Client: Which surface of FhaA, a Streptomyces FHA domain protein, does this minibinder cover?

Target: MPSAPPPGRPGGYGYPQPAGGQQPPAAPAPGGRTRHWIEINGTRHQISHATLVLGRSTEADVRIDDPGVSRRHCEIRTGTPSTIQDLGSTNGIVVDGQHTTRATLRDGSRIVVGSTTVIYRQAEG

Starting binder: PPQTAYEIMQEVLDEYDDNGGNFDLGRRRLEEFRRAGRISQAEFDEDVRKLEMVHELARRNRQ

The two are predicted to dock like this:
Amino acid sequence: MPSAPPPGRPGGYGYPQPAGGQQPPAAPAPGGRTRHWIEINGTRHQISHATLVLGRSTEADVRIDDPGVSRRHCEIRTGTPSTIQDLGSTNGIVVDGQHTTRATLRDGSRIVVGSTTVIYRQAEG
Amino acid sequence: PPQTAYEIMQEVLDEYDDNGGNFDLGRRRLEEFRRAGRISQAEFDEDVRKLEMVHELARRNRQ
């Protein structure tokens, strides 16, 4: 008697929705399921825009009070994957122990600018 | 309010950065502020120590 298969998908033929194995490039929901933030000394700083500039200047999106950090030191760009780019800083960036000018980021990536460790975080929501 | 010692150090760090990480320039600027009475001897000593640390990190990161 329990011959019913698991409930099928709702109907939806004729529309560009996942009916096959390929998905169209769907626009991510605004305010998205993926949340991005950084942690500095246990303090959480949300990344609410496509980019976040780290620097010593009050014009940076996140100000780091560290003399080894340049005014506009680096920029995190959220995406899949997120990236970080050095903006011409004097002391550079170190990502997961490697000195670089650009790197991809994953949840838990450790970024060192000056003497400050910045932990990049992301979570699917 | 008058420029604080913190703001003075930010200005020195800005010039350090703008000149490719020039330690001697940064130290001379701190000395100028010190002689002008804009920072104390204690603030100068602290800021020179910070600048030394910053410069050493830049060396390590380049090597």

Consultant: Mostly loops. On the binder's first helix, Y6 hydrogen-bonds to target D65 and Q10 to target R56, while D14, D17 and D18 form salt bridges with target R56 or R71. Its third helix lies over target P67, G68, N91 and G114. These structures and all the outcomes come from prediction, not measurement, so real binding may differ.

Client: Is D17V/N61D predicted to bind better or worse than the starting design?

Consultant: Far worse, by prediction, with no reliable pose. Valine cannot keep D17's salt bridge to target R56 or its hydrogen bonds to S70 and T90. N61, which bonds to the target's N91 backbone, also changes, so either could be responsible.

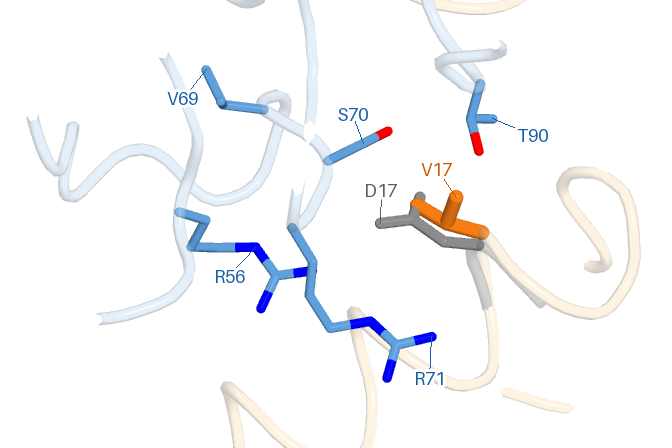
D17V near target R56, S70 and T90, with the old side chain gray, the new one orange and target residues blue. These views use one predicted model apiece and draw its polar contacts as dashes; some don't hold up in repeat predictions, and the text doesn't count them.

Client: Is D17E/V54W modelled as a weaker or stronger partner?

Consultant: Weaker, it appears, and its placement is uncertain. Glutamate keeps the charge but reaches farther, while tryptophan adds bulk where V54 meets target P67 and G68. Either may spoil the fit.

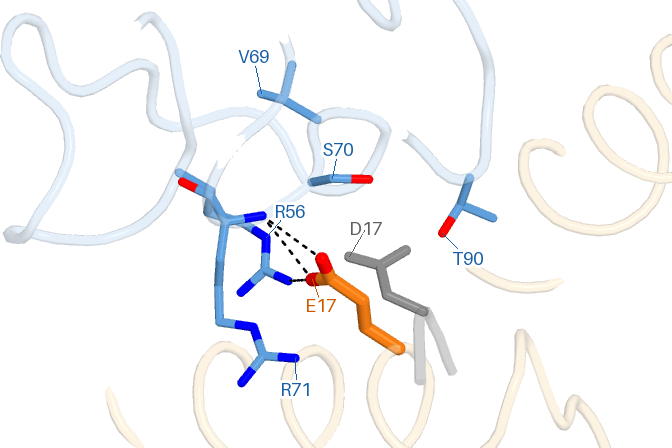
D17E near target R56, S70 and T90.

Client: Which way does L13W/K50W shift predicted affinity?

Consultant: Likely far downward, leaving no trustworthy pose. L13 rests against target R56 and P67, and K50 grazes P67. Two large rings may crowd that proline.

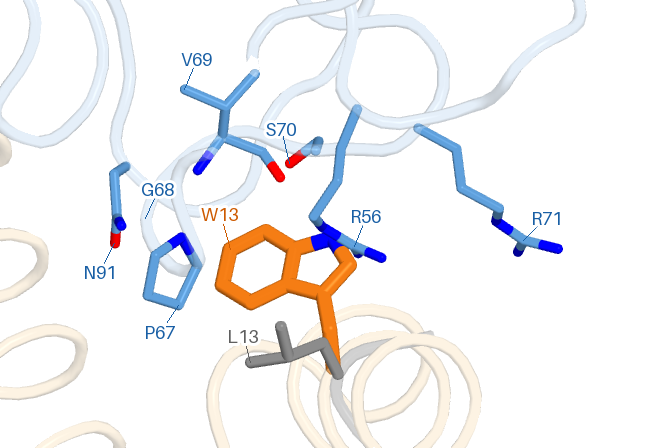
L13W beside target R56 and P67.

Client: Would V54Y be expected to strengthen the grip?

Consultant: No, the predicted grip is much weaker, with no convincing pose. This lone change suggests that a large ring does not fit where valine lies against target P67 and G68.

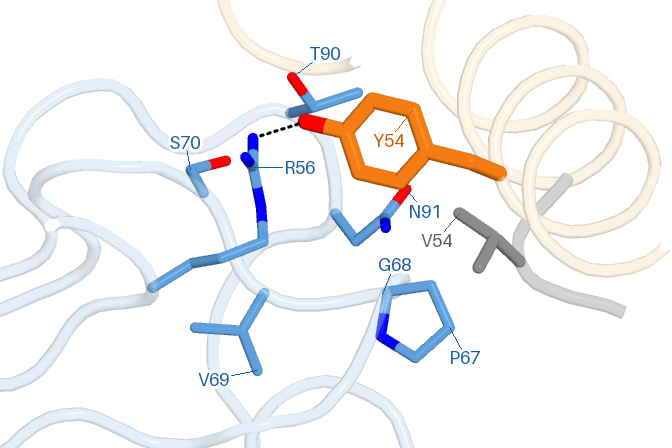
V54Y by target P67 and G68.

Client: Would K50F be expected to raise or lower binding?

Consultant: Lower it, most likely. K50 only brushes target P67, whereas F50 sits against target T83, R102, A103 and T104 in a different pose. The exposed ring may favor another patch.

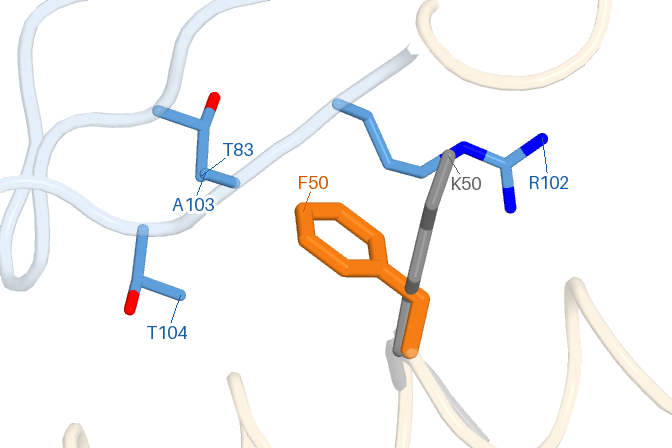
K50F with target T83, R102, A103 and T104.

Client: Is D17T predicted to bind better or worse?

Consultant: Far worse in the model, which finds no dependable pose. Threonine's branched, neutral side chain probably cannot reproduce aspartate's links to target R56, S70 and T90.

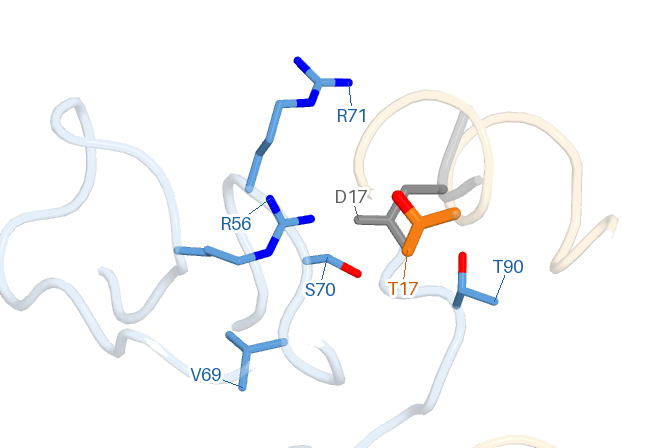
D17T near target R56, S70 and T90.

Client: Is D17A/V54L computed to be weaker or stronger?

Consultant: Much weaker, it appears, with no clear placement. Alanine removes the polar contacts at binder position 17, and leucine needs more room beside target P67. This step cannot separate their effects.

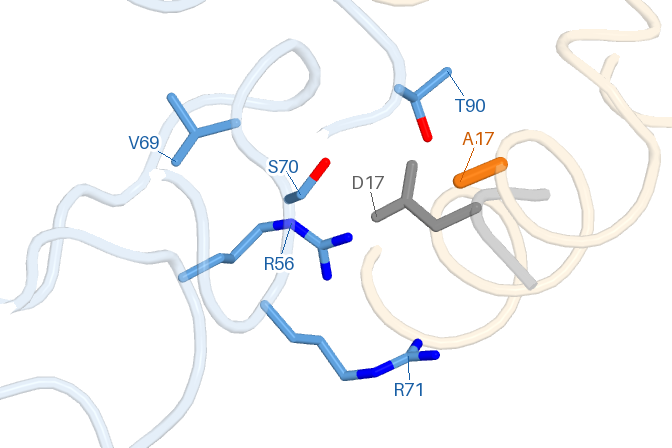
D17A near target R56, S70 and T90.

Client: Where does L13E/D18W move predicted affinity?

Consultant: Likely sharply down, and the pose is unresolved. A charge replaces the leucine covering target P67, and D18's salt bridge to target R71 is no longer possible. Both are plausible costs.

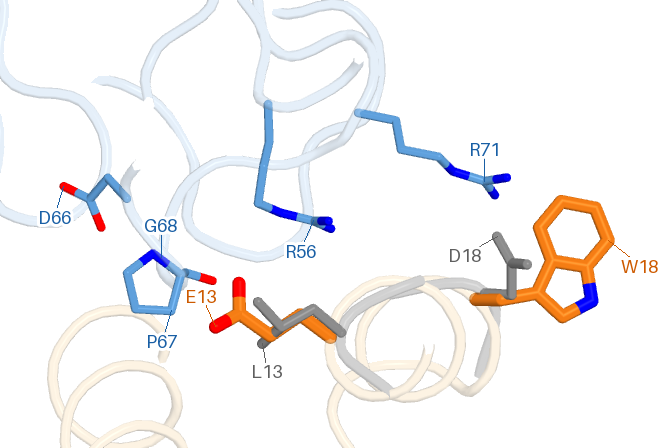
L13E and D18W around target R56, P67 and R71.

Client: Would Y16T/D17H tighten the modelled grip?

Consultant: Yes, greatly, by prediction, and it becomes the running best. T16 gives up tyrosine's contact with target T90. H17 loses the R56 salt bridge but keeps hydrogen bonds to target S70 and T90, adds one to the P67 backbone and lies against G68. Its own backbone also bonds to T90, and binder M53 now meets P67. Histidine, able to both donate and accept hydrogen bonds, may bridge these loops well, though the two changes share the credit.

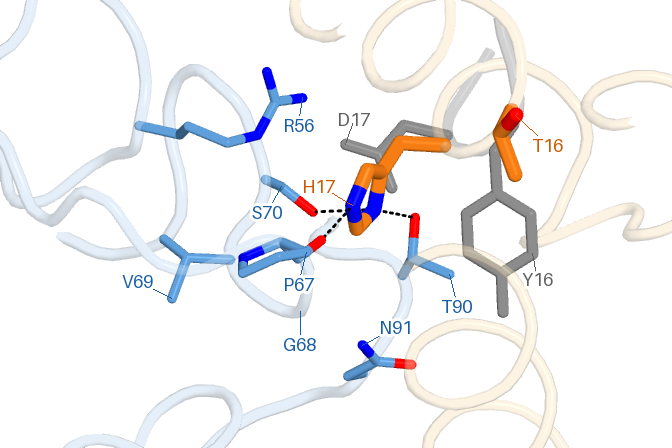
Y16T and D17H with target P67, G68, S70 and T90.

Client: Relative to the running best, would L13N/L57V be expected to raise or lower binding?

Consultant: Lower it greatly, most likely, with no secure pose. Asparagine makes the contact with target P67 polar, and valine may fall short of target N91 and G114, which L57 reaches.

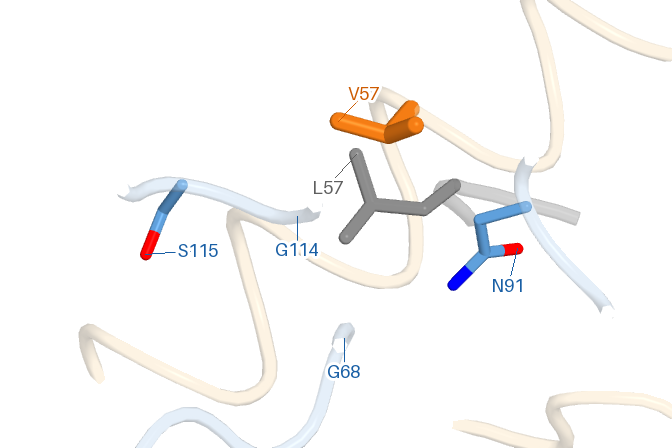
L57V near target N91 and G114.

Client: Is A58V expected to bind better or worse?

Consultant: Better, the prediction says, so it carries forward. A58 has a backbone hydrogen bond to target N91, while V58 only skims T90 and N91, and binder Q10 gains packing against target R56. These contacts do not readily explain the gain.

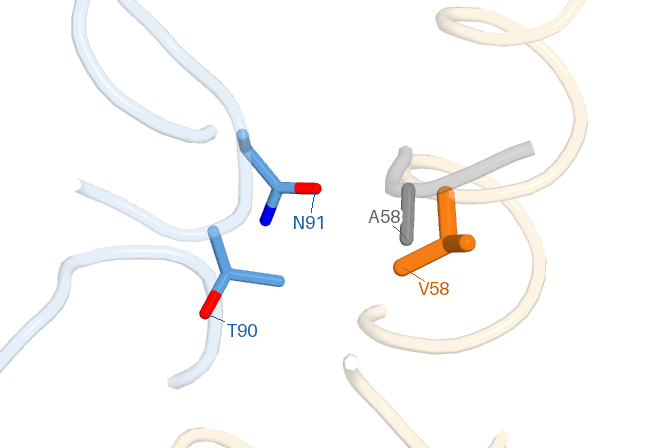
A58V beside target T90 and N91.

Client: Is H55D/N61R predicted to be a weaker or stronger partner?

Consultant: Stronger, it appears, and both changes stay. Binder position 55 has no lasting target contact either way. R61 trades asparagine's hydrogen bonds with target N91 for one to the T90 backbone, still resting on N91. Its longer reach may help, but D55 could contribute indirectly.

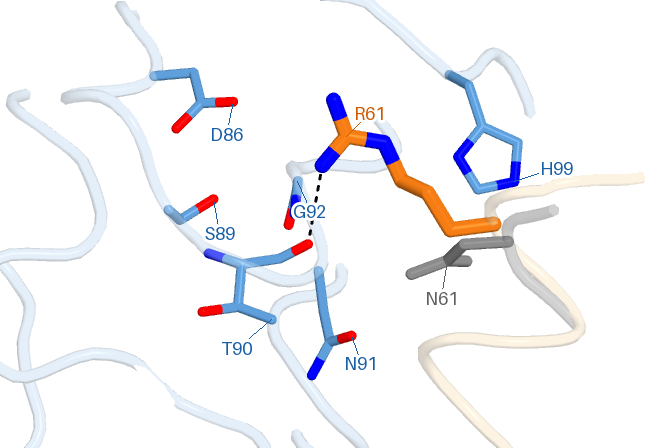
N61R near target T90 and N91.

Client: Which way does L57M/V58L shift computed affinity?

Consultant: Likely far downward. M57 keeps target G114 but loses N91. The backbone bond to N91 that V58 makes in the running best disappears, as does binder R61's bond to T90. Although binder V54 gains contact with target G68, the longer side chains may unseat the helix end.

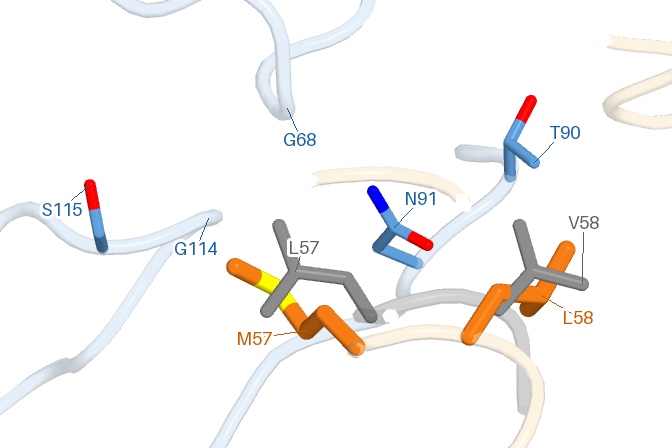
L57M and V58L by target T90, N91 and G114.

Client: Would D14E be expected to strengthen the grip?

Consultant: No, the modelled grip weakens greatly and the pose becomes doubtful. D14 pairs with both target R56 and R71. Glutamate has the same charge, so its extra length presumably misplaces the carboxylate.

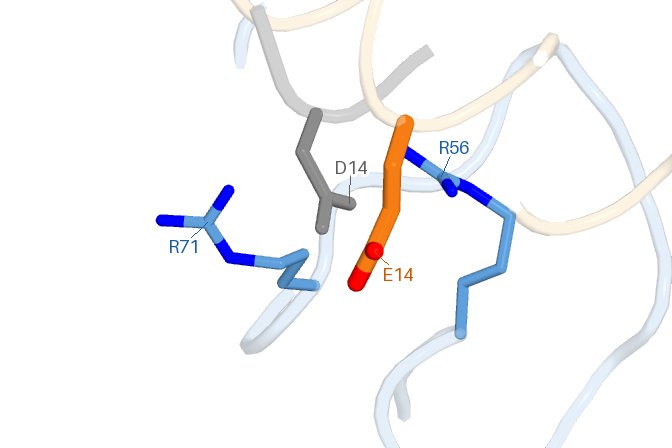
D14E with target R56 and R71.

Client: Is V58A predicted to raise or lower binding?

Consultant: Lower it greatly, most likely. Alanine only grazes target N91, without the backbone hydrogen bond, and binder R61 loses its bond to T90. Valine may hold this end of the helix in position.

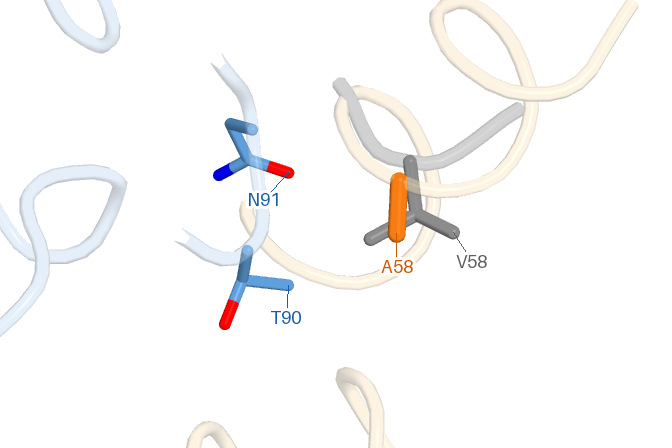
V58A beside target T90 and N91.

Client: Is R61K expected to bind better or worse?

Consultant: Neither; it is predicted to be about the same, and R61 stays. Lysine also bonds to the target's T90 backbone and rests on N91, so either long, positive donor seems to serve.

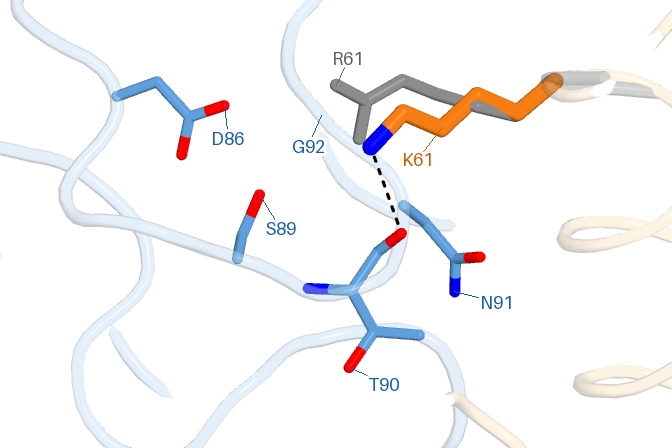
R61K near target T90 and N91.

Client: Is K50Y/V58Y modelled as weaker or stronger?

Consultant: Far weaker, it appears, with no credible pose. In the running best, K50 lies against target P67 and V58 sits at N91. Either ring may be too bulky.

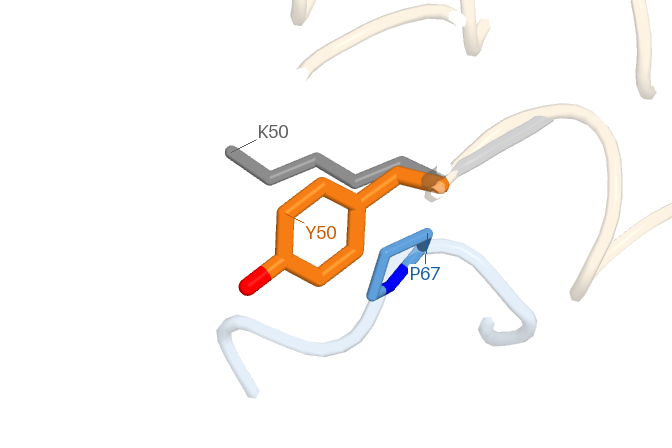
K50Y beside target P67.

Client: Where does H17D/V58A move predicted affinity?

Consultant: Likely far down. D17 keeps the hydrogen bonds to target S70 and T90 but loses histidine's contacts with P67 and G68. A58 barely reaches target N91, and binder R61 shifts from T90 and N91 to the G114 backbone. V58A alone is already costly, so histidine's share remains unclear.

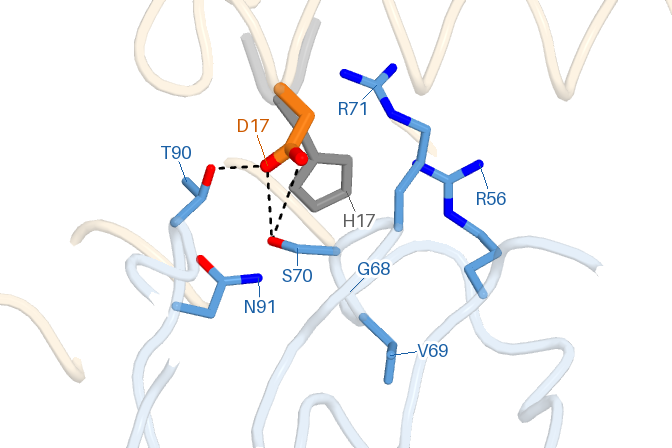
H17D among target G68, S70 and T90.

Client: Which design is best overall, and what does this target want?

Consultant: The one carrying Y16T/D17H/H55D/A58V/N61R, predicted to bind far better than the start, with a confidently modelled interface.

Final binder: PPQTAYEIMQEVLDETHDNGGNFDLGRRRLEEFRRAGRISQAEFDEDVRKLEMVDELVRRRRQ

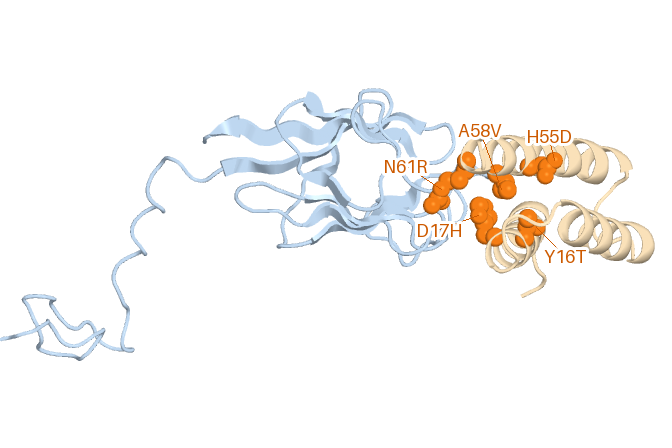
The final complex, with the target pale blue, the binder pale orange and the changed side chains as orange spheres.

On the binder's first helix, the predictions favor aspartate at 14 between target R56 and R71, leucine at 13 against P67, and histidine at 17, introduced together with T16, spanning the P67 and T90 loops. Binder Y6, Q10 and D18 retain their polar links to target D65, R56 and R71, respectively.

On the third helix, they favor modest nonpolar side chains: V54 against target P67, L57 against N91 and G114, and V58 beside N91. Arginine or lysine at binder position 61 reaches the target's T90 backbone.

They argue against aromatic rings at binder positions 50 and 54, lengthening D14, threonine at 17 and shrinking V58. Replacing L13 or L57 also fares badly, though only paired changes show this. Precise side-chain size seems to matter more on these loops than added bulk.